A nanobody against holo-[acyl-carrier-protein] synthase

The starting design was a 116-residue nanobody directed at holo-[acyl-carrier-protein] synthase from Actinomycetota.

Target sequence: MILGTGVDTVSLSRFESKLAETPRLKDRLFLDIETLNNGAEASIQTLAGRFAAKEAVIKALGGEPGIEWHGIEVGKESSGKPVIWLHGETAKLALRAGVRKLHVSISHDGDVAVAFVVAEGDPQ

Starting nanobody: EVQLVESGGGLVQPGRSLTLSCAASGFTFSSYTMGWYRQAPGKQRELVAAIYRSTTYDADSVKGRFTISRDNAKNSIYLQMNSLRPEDTALYYCAAFDISSTPDYWGQGTQVTVSS

Backbone model:
């Protein structure tokens, strides 16, 4: 059963400017592993997509307080398909909400990254 | 091959206790979320309790009465059911799921019947 959905868009140029203007913002938003793509430094396009996915997860979980940026890890399978892992208090919140699956899709067009998340599981 | 095998069900009187067990094989047990679900005749399957690493969840209908636990060394989860009520009568399933992947895995179920 669908428990929630979330969608978010991120401007690549505005996001890049924010990262440049604010020291440590990249480290606040991303785990070290998320700053890499295939072992190399992730592009702004990749980081913007991952940030959009984190925002979409928060929305899919109902915007609950206590969700942390580092508690949402955006990665990929060997196929290149995006996947989400949850950690710490964010993982506990999702479990309490009855979530068994987080489905994610990420797309880019021009200056925009978009992410869509579906939370699936059993109602509380 | 993934296998989830439940045991410990039976007929008990109201107010008594049971412990359910689920033995798992065929996957990396410690990385999966494990859960107990139940289904009574004519009702939807419901999550009773779940455990992911050290985080647990109990449904409101069983809070304070049921306790889920996990033993990674034995690849097993348990459900301690105390103060059983007739409305706890159901087929209880062990389930394994990973939030980022499919499929989910399900056991065959063990029957719990609470009756005078």
């Amino acid at each position: 059963m669908i428990l929630g959905t979330g969608v978010d868009t991120v401007s690549l140029s505005r996001f890049e400017s924010k990262l440049a203007e604010t020291p440590r913002l990249k480290d606040r938003l991303f785990l070290d592993i998320e700053t890499l793509n295939n072992g190399a430094e992730a592009s702004i396009q990749t980081l913007a997509g991952r940030f959009a996915a984190k925002e979409a997860v928060i929305k899919a979980l109902g915007g609950e307080p206590g969700i942390e940026w580092h508690g949402i890890e955006v990665g990929k399978e060997s196929s290149g398909k995006p996947v989400i892992w949850l950690h710490g208090e964010t993982a506990k919140l999702a479990l309490r909400a009855g979530v068994r699956k987080l489905h994610v899709s990420i797309s880019h067009d021009g200056d925009v990254a978009v992410a869509f998340v579906v939370a699936e599981g059993d109602p509380q | 091959e993934v296998q989830l095998v439940e045991s410990g069900g039976g007929l008990v009187q109201p107010g008594r206790s049971l412990t359910l067990s689920c033995a798992a094989s065929g996957f990396t047990f410690s990385s999966y979320t494990m859960g107990w679900y139940r289904q009574a005749p004519g009702k939807q399957r419901e999550l009773v309790a779940a455990i992911y690493r050290s985080t647990t969840y109990d449904a409101d209908s069983v809070k304070g009465r049921f306790t889920i636990s996990r033993d990674n060394a034995k690849n097993s989860i348990y459900l301690q059911m105390n103060s059983l009520r007739p409305e706890d009568t159901a087929l209880y399933y062990c389930a394994a799921f990973d939030i980022s992947s499919t499929p989910d895995y399900w056991g065959q179920g063990t029957q719990v019947t609470v009756s005078s």

All structures here were predicted, and the binding outcomes were computed from them, not measured. Numbering is sequential along each chain and follows no antibody scheme.

The nanobody's CDR3 lay along a target strand, with Ile99 making a backbone hydrogen bond to target Leu102 and Asp104 forming salt bridges with target Arg100 and Lys101. In CDR2, Ala50, Thr55 and Tyr57 rested against a target helix bearing Lys92, Leu95 and Arg96. Each round mutated the best nanobody so far, called the parent sequence.

Round 1 gave a binder with Thr55Val + Asp98Phe + Ile99Val, predicted to bind far less avidly than the parent sequence. Binder Ile99 had nestled against target Leu86 and residues 99 to 102, but the variant had no reliable placement. A shorter valine may fill that site poorly, though no mutation was isolated.

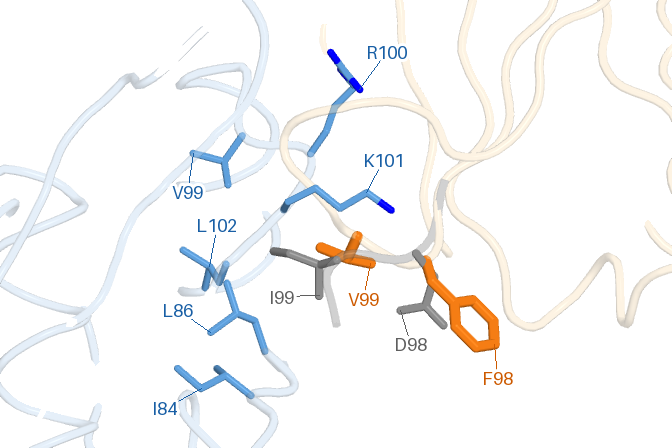
Ile99Val and Asp98Phe overlaid on the parent pose, with old side chains gray, new ones orange, and target residues including Leu86 and Leu102 blue. Only one of the repeated predictions is pictured each time, with dashes for its possible hydrogen bonds; only those that persist from model to model count as bonds in the text.

In round 2, Phe97Met + Asp104Phe was computed to be highly detrimental to binding. Both original residues had contacted target Arg100, and no dependable pose remained. Phenylalanine cannot replace the salt bridges of binder Asp104, a plausible part of the cost.

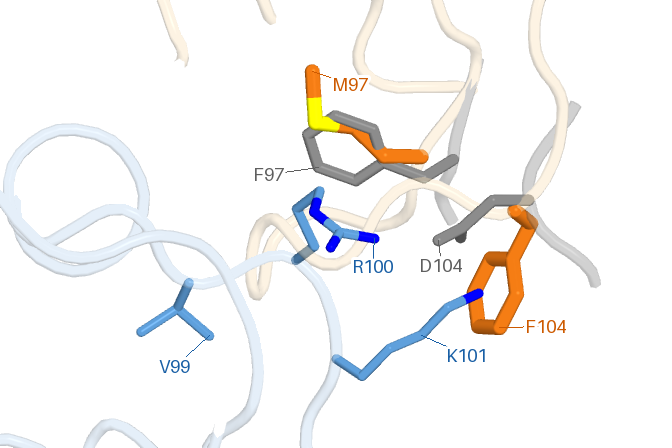
Asp104Phe and Phe97Met overlaid on the parent pose beside target Arg100 and Lys101.

The round 3 variant, Asp98Ala + Ser100Tyr + Thr102Glu, was modelled as a much weaker binder than the parent sequence. Binder Ser100 had hydrogen-bonded to target Trp85, while Asp98 and Thr102 met target Lys101. Tyrosine may have been too bulky, but the uncertain pose left this open.

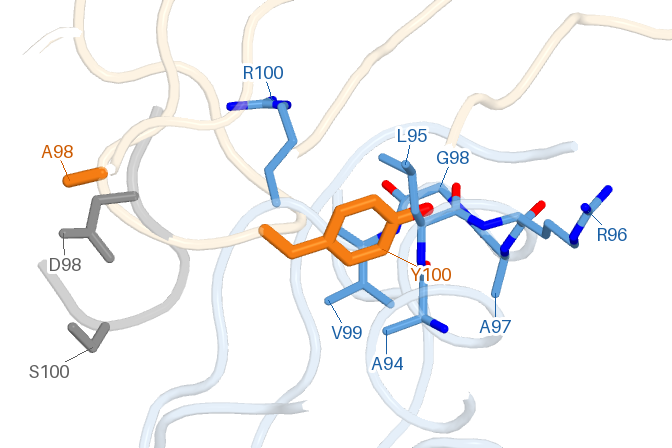
Ser100Tyr and Asp98Ala overlaid on the parent pose, with target Leu95, Val99 and Arg100.

The short version for round 4, Asp98Asn + Ile99Leu + Thr102Pro: better predicted binding. Binder Asn98 kept the backbone hydrogen bond to target Lys101, which Pro102 now only grazed. Binder Leu99 lost contact with target Val99 but kept its other packing and its backbone bond to target Leu102.

The unchanged binder Ser100 shifted from target Trp85 to pack against Val83 and hydrogen-bond to the Ile84 backbone. The loop may have settled more favorably, perhaps stiffened by proline, but no single mutation could be credited. All three entered the parent sequence.

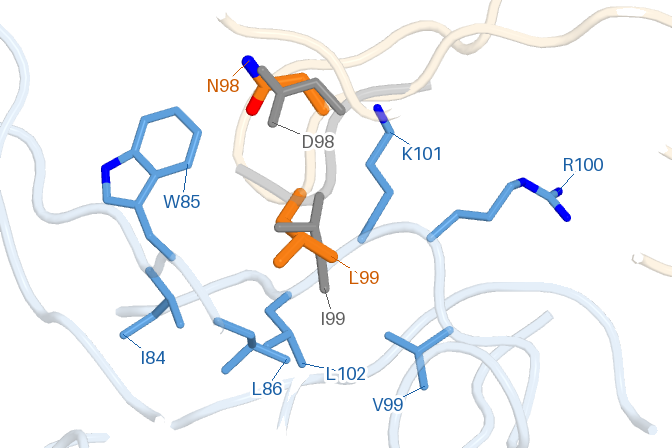
Ile99Leu and Asp98Asn beside target Leu86, Lys101 and Leu102.

In round 5, the Ala50Val + Ser100Thr variant was predicted to engage the target less strongly than the new parent sequence. Binder Val50 still touched target Leu95, but Tyr57 no longer did. Binder Thr100 lay against target Val83 and Trp85 without the bond to Ile84. These losses apparently outweighed a regained contact between binder Leu99 and target Val99.

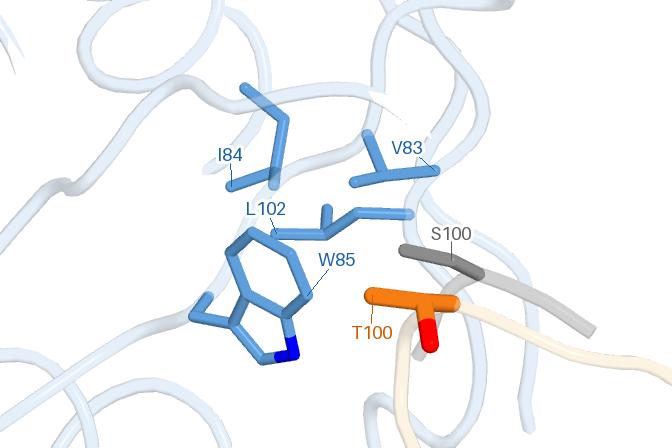
Ser100Thr beside target Val83, Ile84 and Trp85.

With Phe97Tyr + Ser100Gly, the round 6 binder was expected to bind far less avidly. Binder Phe97 had leaned on target Leu95 and Arg100, and the variant found no convincing pose. Glycine removed the hydroxyl that bonded to target Ile84, while tyrosine added one that may not suit the surface of Leu95.

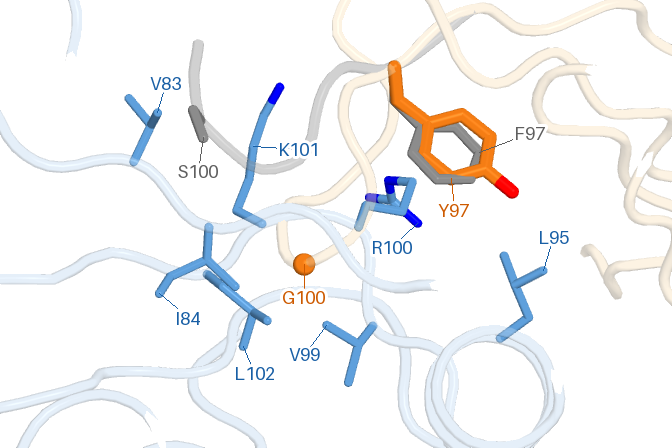
Ser100Gly and Phe97Tyr overlaid on the parent pose near target Ile84, Leu95 and Arg100.

For predicted binding, Ser31Pro + Phe97Leu + Pro102Leu in round 7 was strongly detrimental. Binder Ser31 and Pro102 had made little or no contact, so losing the ring at 97 was a reasonable suspect. Both proline changes could also have reshaped the loops, and the pose was too uncertain to decide.

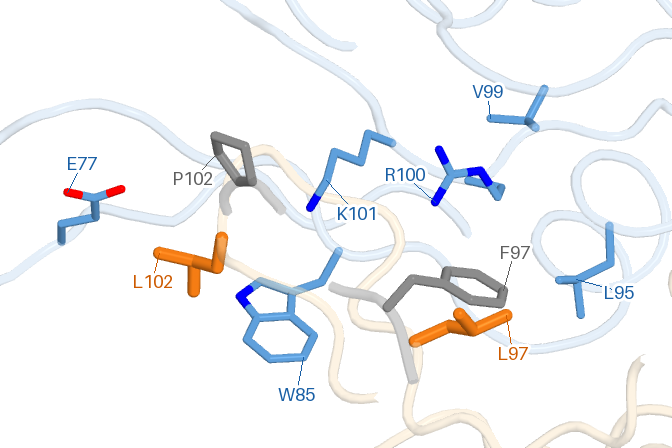
Phe97Leu and Pro102Leu with target Trp85, Leu95, Arg100 and Lys101.

Round 8's Phe97Leu + Ser100Ile variant was a far weaker binder in the prediction. It lacked a settled pose, and had given up both the ring against target Arg100 and the hydroxyl bonded to target Ile84. Either loss could have mattered.

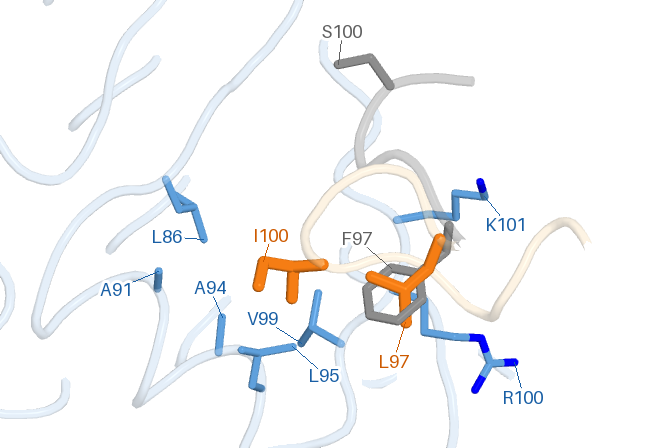
Ser100Ile and Phe97Leu overlaid on the parent pose, with target Leu86, Leu95 and Arg100.

In brief for round 9, Thr56Asp + Tyr57Glu + Ser100Phe: much worse predicted binding. Acidic residues might seem suited to target Lys92 and Arg96, but glutamate probably could not replace the packing of binder Tyr57 on target Leu95. The serine hydroxyl was also gone, and no clear placement emerged.

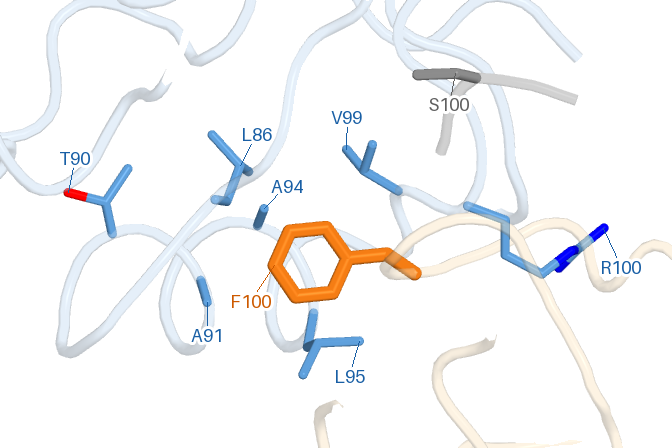
Ser100Phe overlaid on the parent pose, with target Leu86, Ala91 and Leu95.

In round 10, Tyr52Met + Thr56Glu + Asn98Tyr engaged the target far less strongly in the model. Binder Tyr52 and Thr56 had only brushed the target, whereas Asn98 had made a backbone hydrogen bond to target Lys101. A large ring there may have disturbed CDR3, although the new pose was unreliable.

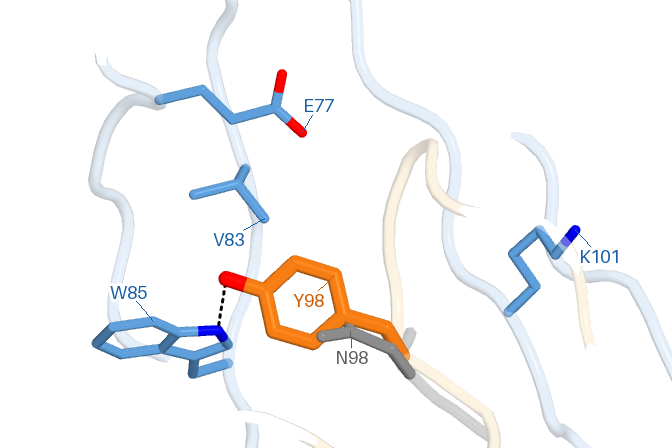
Asn98Tyr with target Glu77, Val83, Trp85 and Lys101.

The round 11 binder, with Tyr52Met + Asn98Gly, was predicted to bind much less avidly. Binder Tyr52 had lightly touched target Trp85 and Leu86, and the variant could not be placed with confidence. Glycine can still make backbone bonds, so added loop flexibility was one possible explanation.

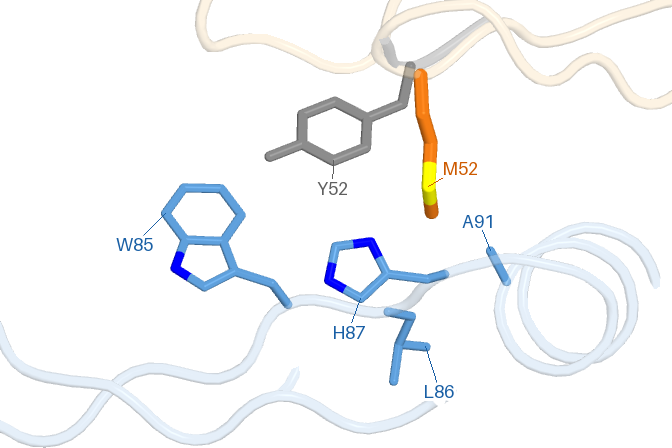
Tyr52Met overlaid on the parent pose near target Trp85, Leu86 and His87.

As far as modelled binding went, Tyr52Met + Leu99Pro in round 12 was very detrimental. Binder Pro99 sat against target Trp85, giving up leucine's packing and the backbone bond to target Leu102, and the bond from binder Ser100 to target Ile84 also disappeared. Proline has no backbone NH, which probably disrupted the pairing with the strand. New CDR2 contacts, including Met52 on target Leu86 and a salt bridge from Arg53 to target Glu73, did not compensate.

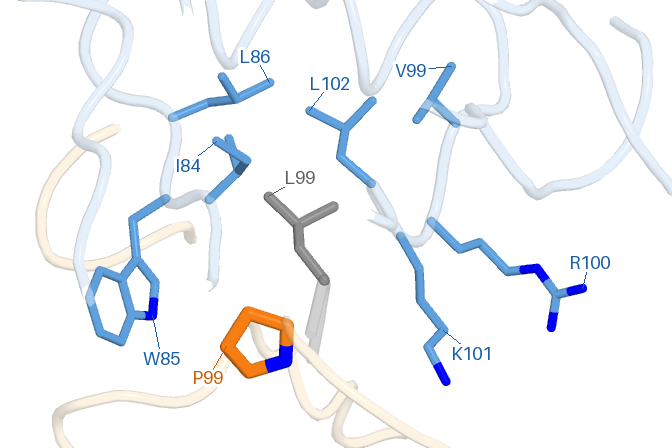
Leu99Pro beside target Trp85, Leu86 and Leu102.

The Ser31Tyr + Leu99Val + Ser101Glu variant of round 13 was computed to be a much weaker binder. Binder Leu99 and Ser101 had both held the target strand through backbone hydrogen bonds, and no trustworthy pose remained. As in round 1, valine at binder position 99 was suspect but not tested alone.

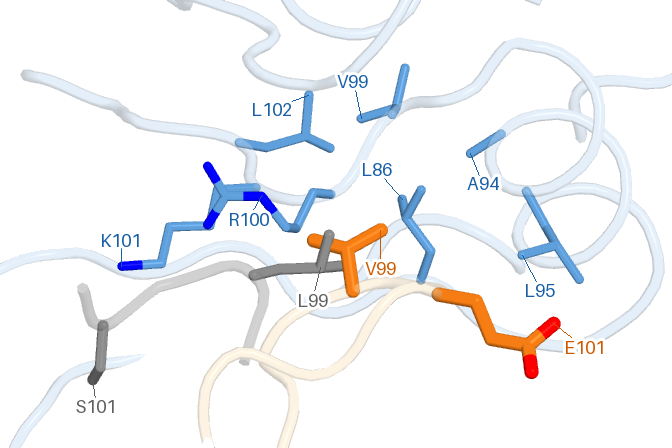
Leu99Val and Ser101Glu with target Leu86, Lys101 and Leu102.

The summary for round 14, Tyr57Gln + Asn98Tyr + Ser100Met: far worse expected binding. The mutations removed a ring from the target helix and a hydrogen bond to target Ile84. Weakening both patches together may explain the lack of a defined pose.

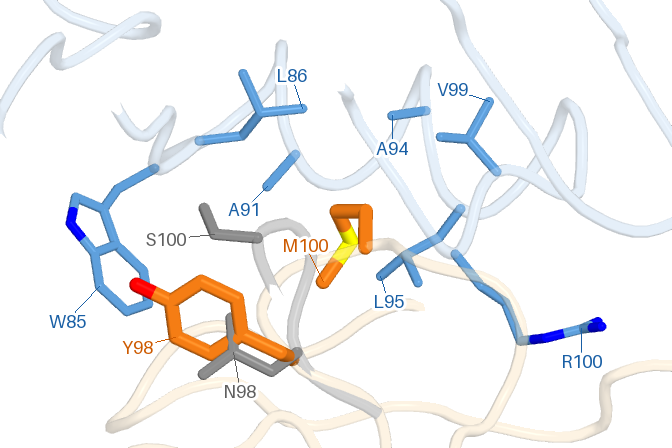
Ser100Met and Asn98Tyr overlaid on the parent pose, with target Trp85, Leu86 and Leu95.

In round 15, Tyr57Asn + Ser100Met + Ser101Gly was predicted to engage the target far less strongly. The same ring and hydroxyl were lost, and glycine may have loosened the backbone facing target Lys101. The placement was again uncertain.

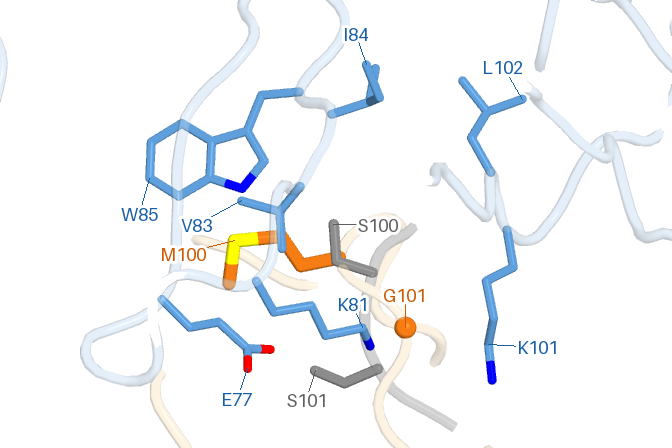
Ser100Met and Ser101Gly with target Val83, Ile84, Trp85 and Lys101.

Round 16's binder, with Ala50Val + Asn98Phe + Asp104Gln, was expected to bind much less avidly. Neutral glutamine could not keep the salt bridges to target Arg100 and Lys101. Without a reliable pose, that loss could not be separated from the added bulk at binder positions 50 and 98.

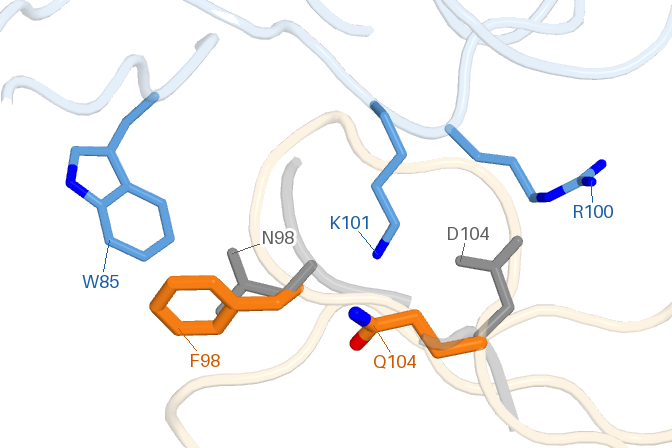
Asp104Gln and Asn98Phe overlaid on the parent pose near target Trp85, Arg100 and Lys101.

In round 17, Thr55Val + Phe97Trp was computed to be highly beneficial to binding. Binder Val55 kept the contact with target Lys92 and added Gly88. Binder Trp97 lay against target Leu95 and Arg100, as phenylalanine had, and framework Tyr37 gained a hydrogen bond to that arginine.

The broader indole may cover the leucine and arginine more fully, while replacing threonine's hydroxyl with a methyl may suit the aliphatic part of the lysine. Thr55Val had also appeared in round 1 with different partners, so its own contribution stayed unknown. Both mutations joined the parent sequence.

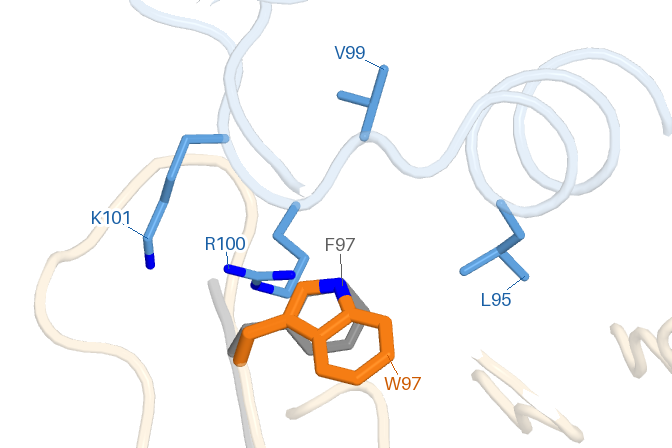
Phe97Trp beside target Leu95, Val99, Arg100 and Lys101.

The round 18 variant, Val55Thr + Asp104Gln, was modelled as a far weaker binder than that parent sequence. It had no dependable pose. Earlier parents had docked with Thr55, which suggested that losing the salt bridges to target Arg100 and Lys101 mattered more than losing valine's contact with target Gly88.

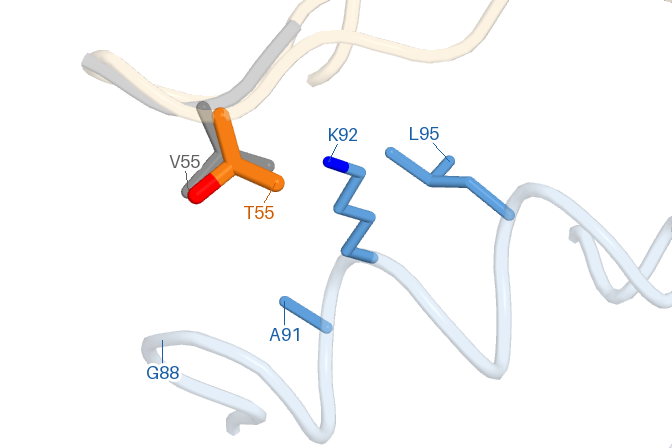
Val55Thr with target Gly88, Ala91, Lys92 and Leu95.

The best design overall came from round 17 and carried Thr55Val + Phe97Trp + Asp98Asn + Ile99Leu + Thr102Pro. Its interface was confidently modelled, and it was predicted to bind far better than the starting design.

Final nanobody: EVQLVESGGGLVQPGRSLTLSCAASGFTFSSYTMGWYRQAPGKQRELVAAIYRSVTYDADSVKGRFTISRDNAKNSIYLQMNSLRPEDTALYYCAAWNLSSPPDYWGQGTQVTVSS

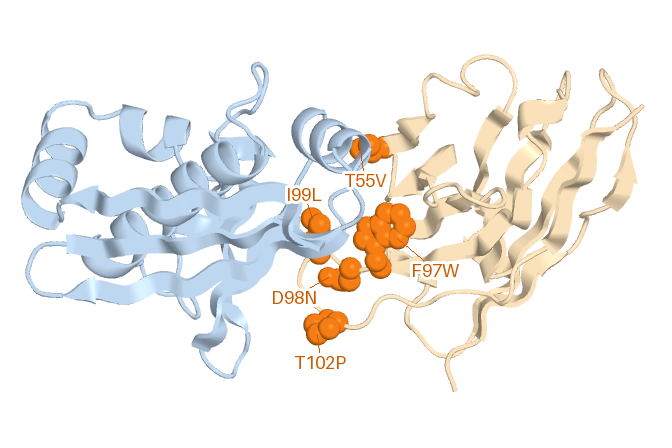
The final complex, with the target pale blue, the binder pale orange, and side chains that differ from the start as orange spheres.

The predictions favor a CDR3 that pairs with the target strand at Lys101 and Leu102, using leucine at binder position 99, asparagine at 98 and serine at 101, with a small serine at 100 to reach the backbone of target Ile84. Around target Arg100, they favor a large aromatic at binder position 97, a hydrogen bond from Tyr37, and an aspartate at 104 that also bridges to target Lys101. The target helix is best covered by a small Ala50, a nonpolar Val55 and an aromatic Tyr57 from the binder.

The predictions disfavor binders with proline or valine at 99, aromatics or glycine at 98, replacements for Ser100, loss of the ring at 57 or 97, or loss of the charge at 104. Because every round combined mutations, these preferences for individual positions remain inferences.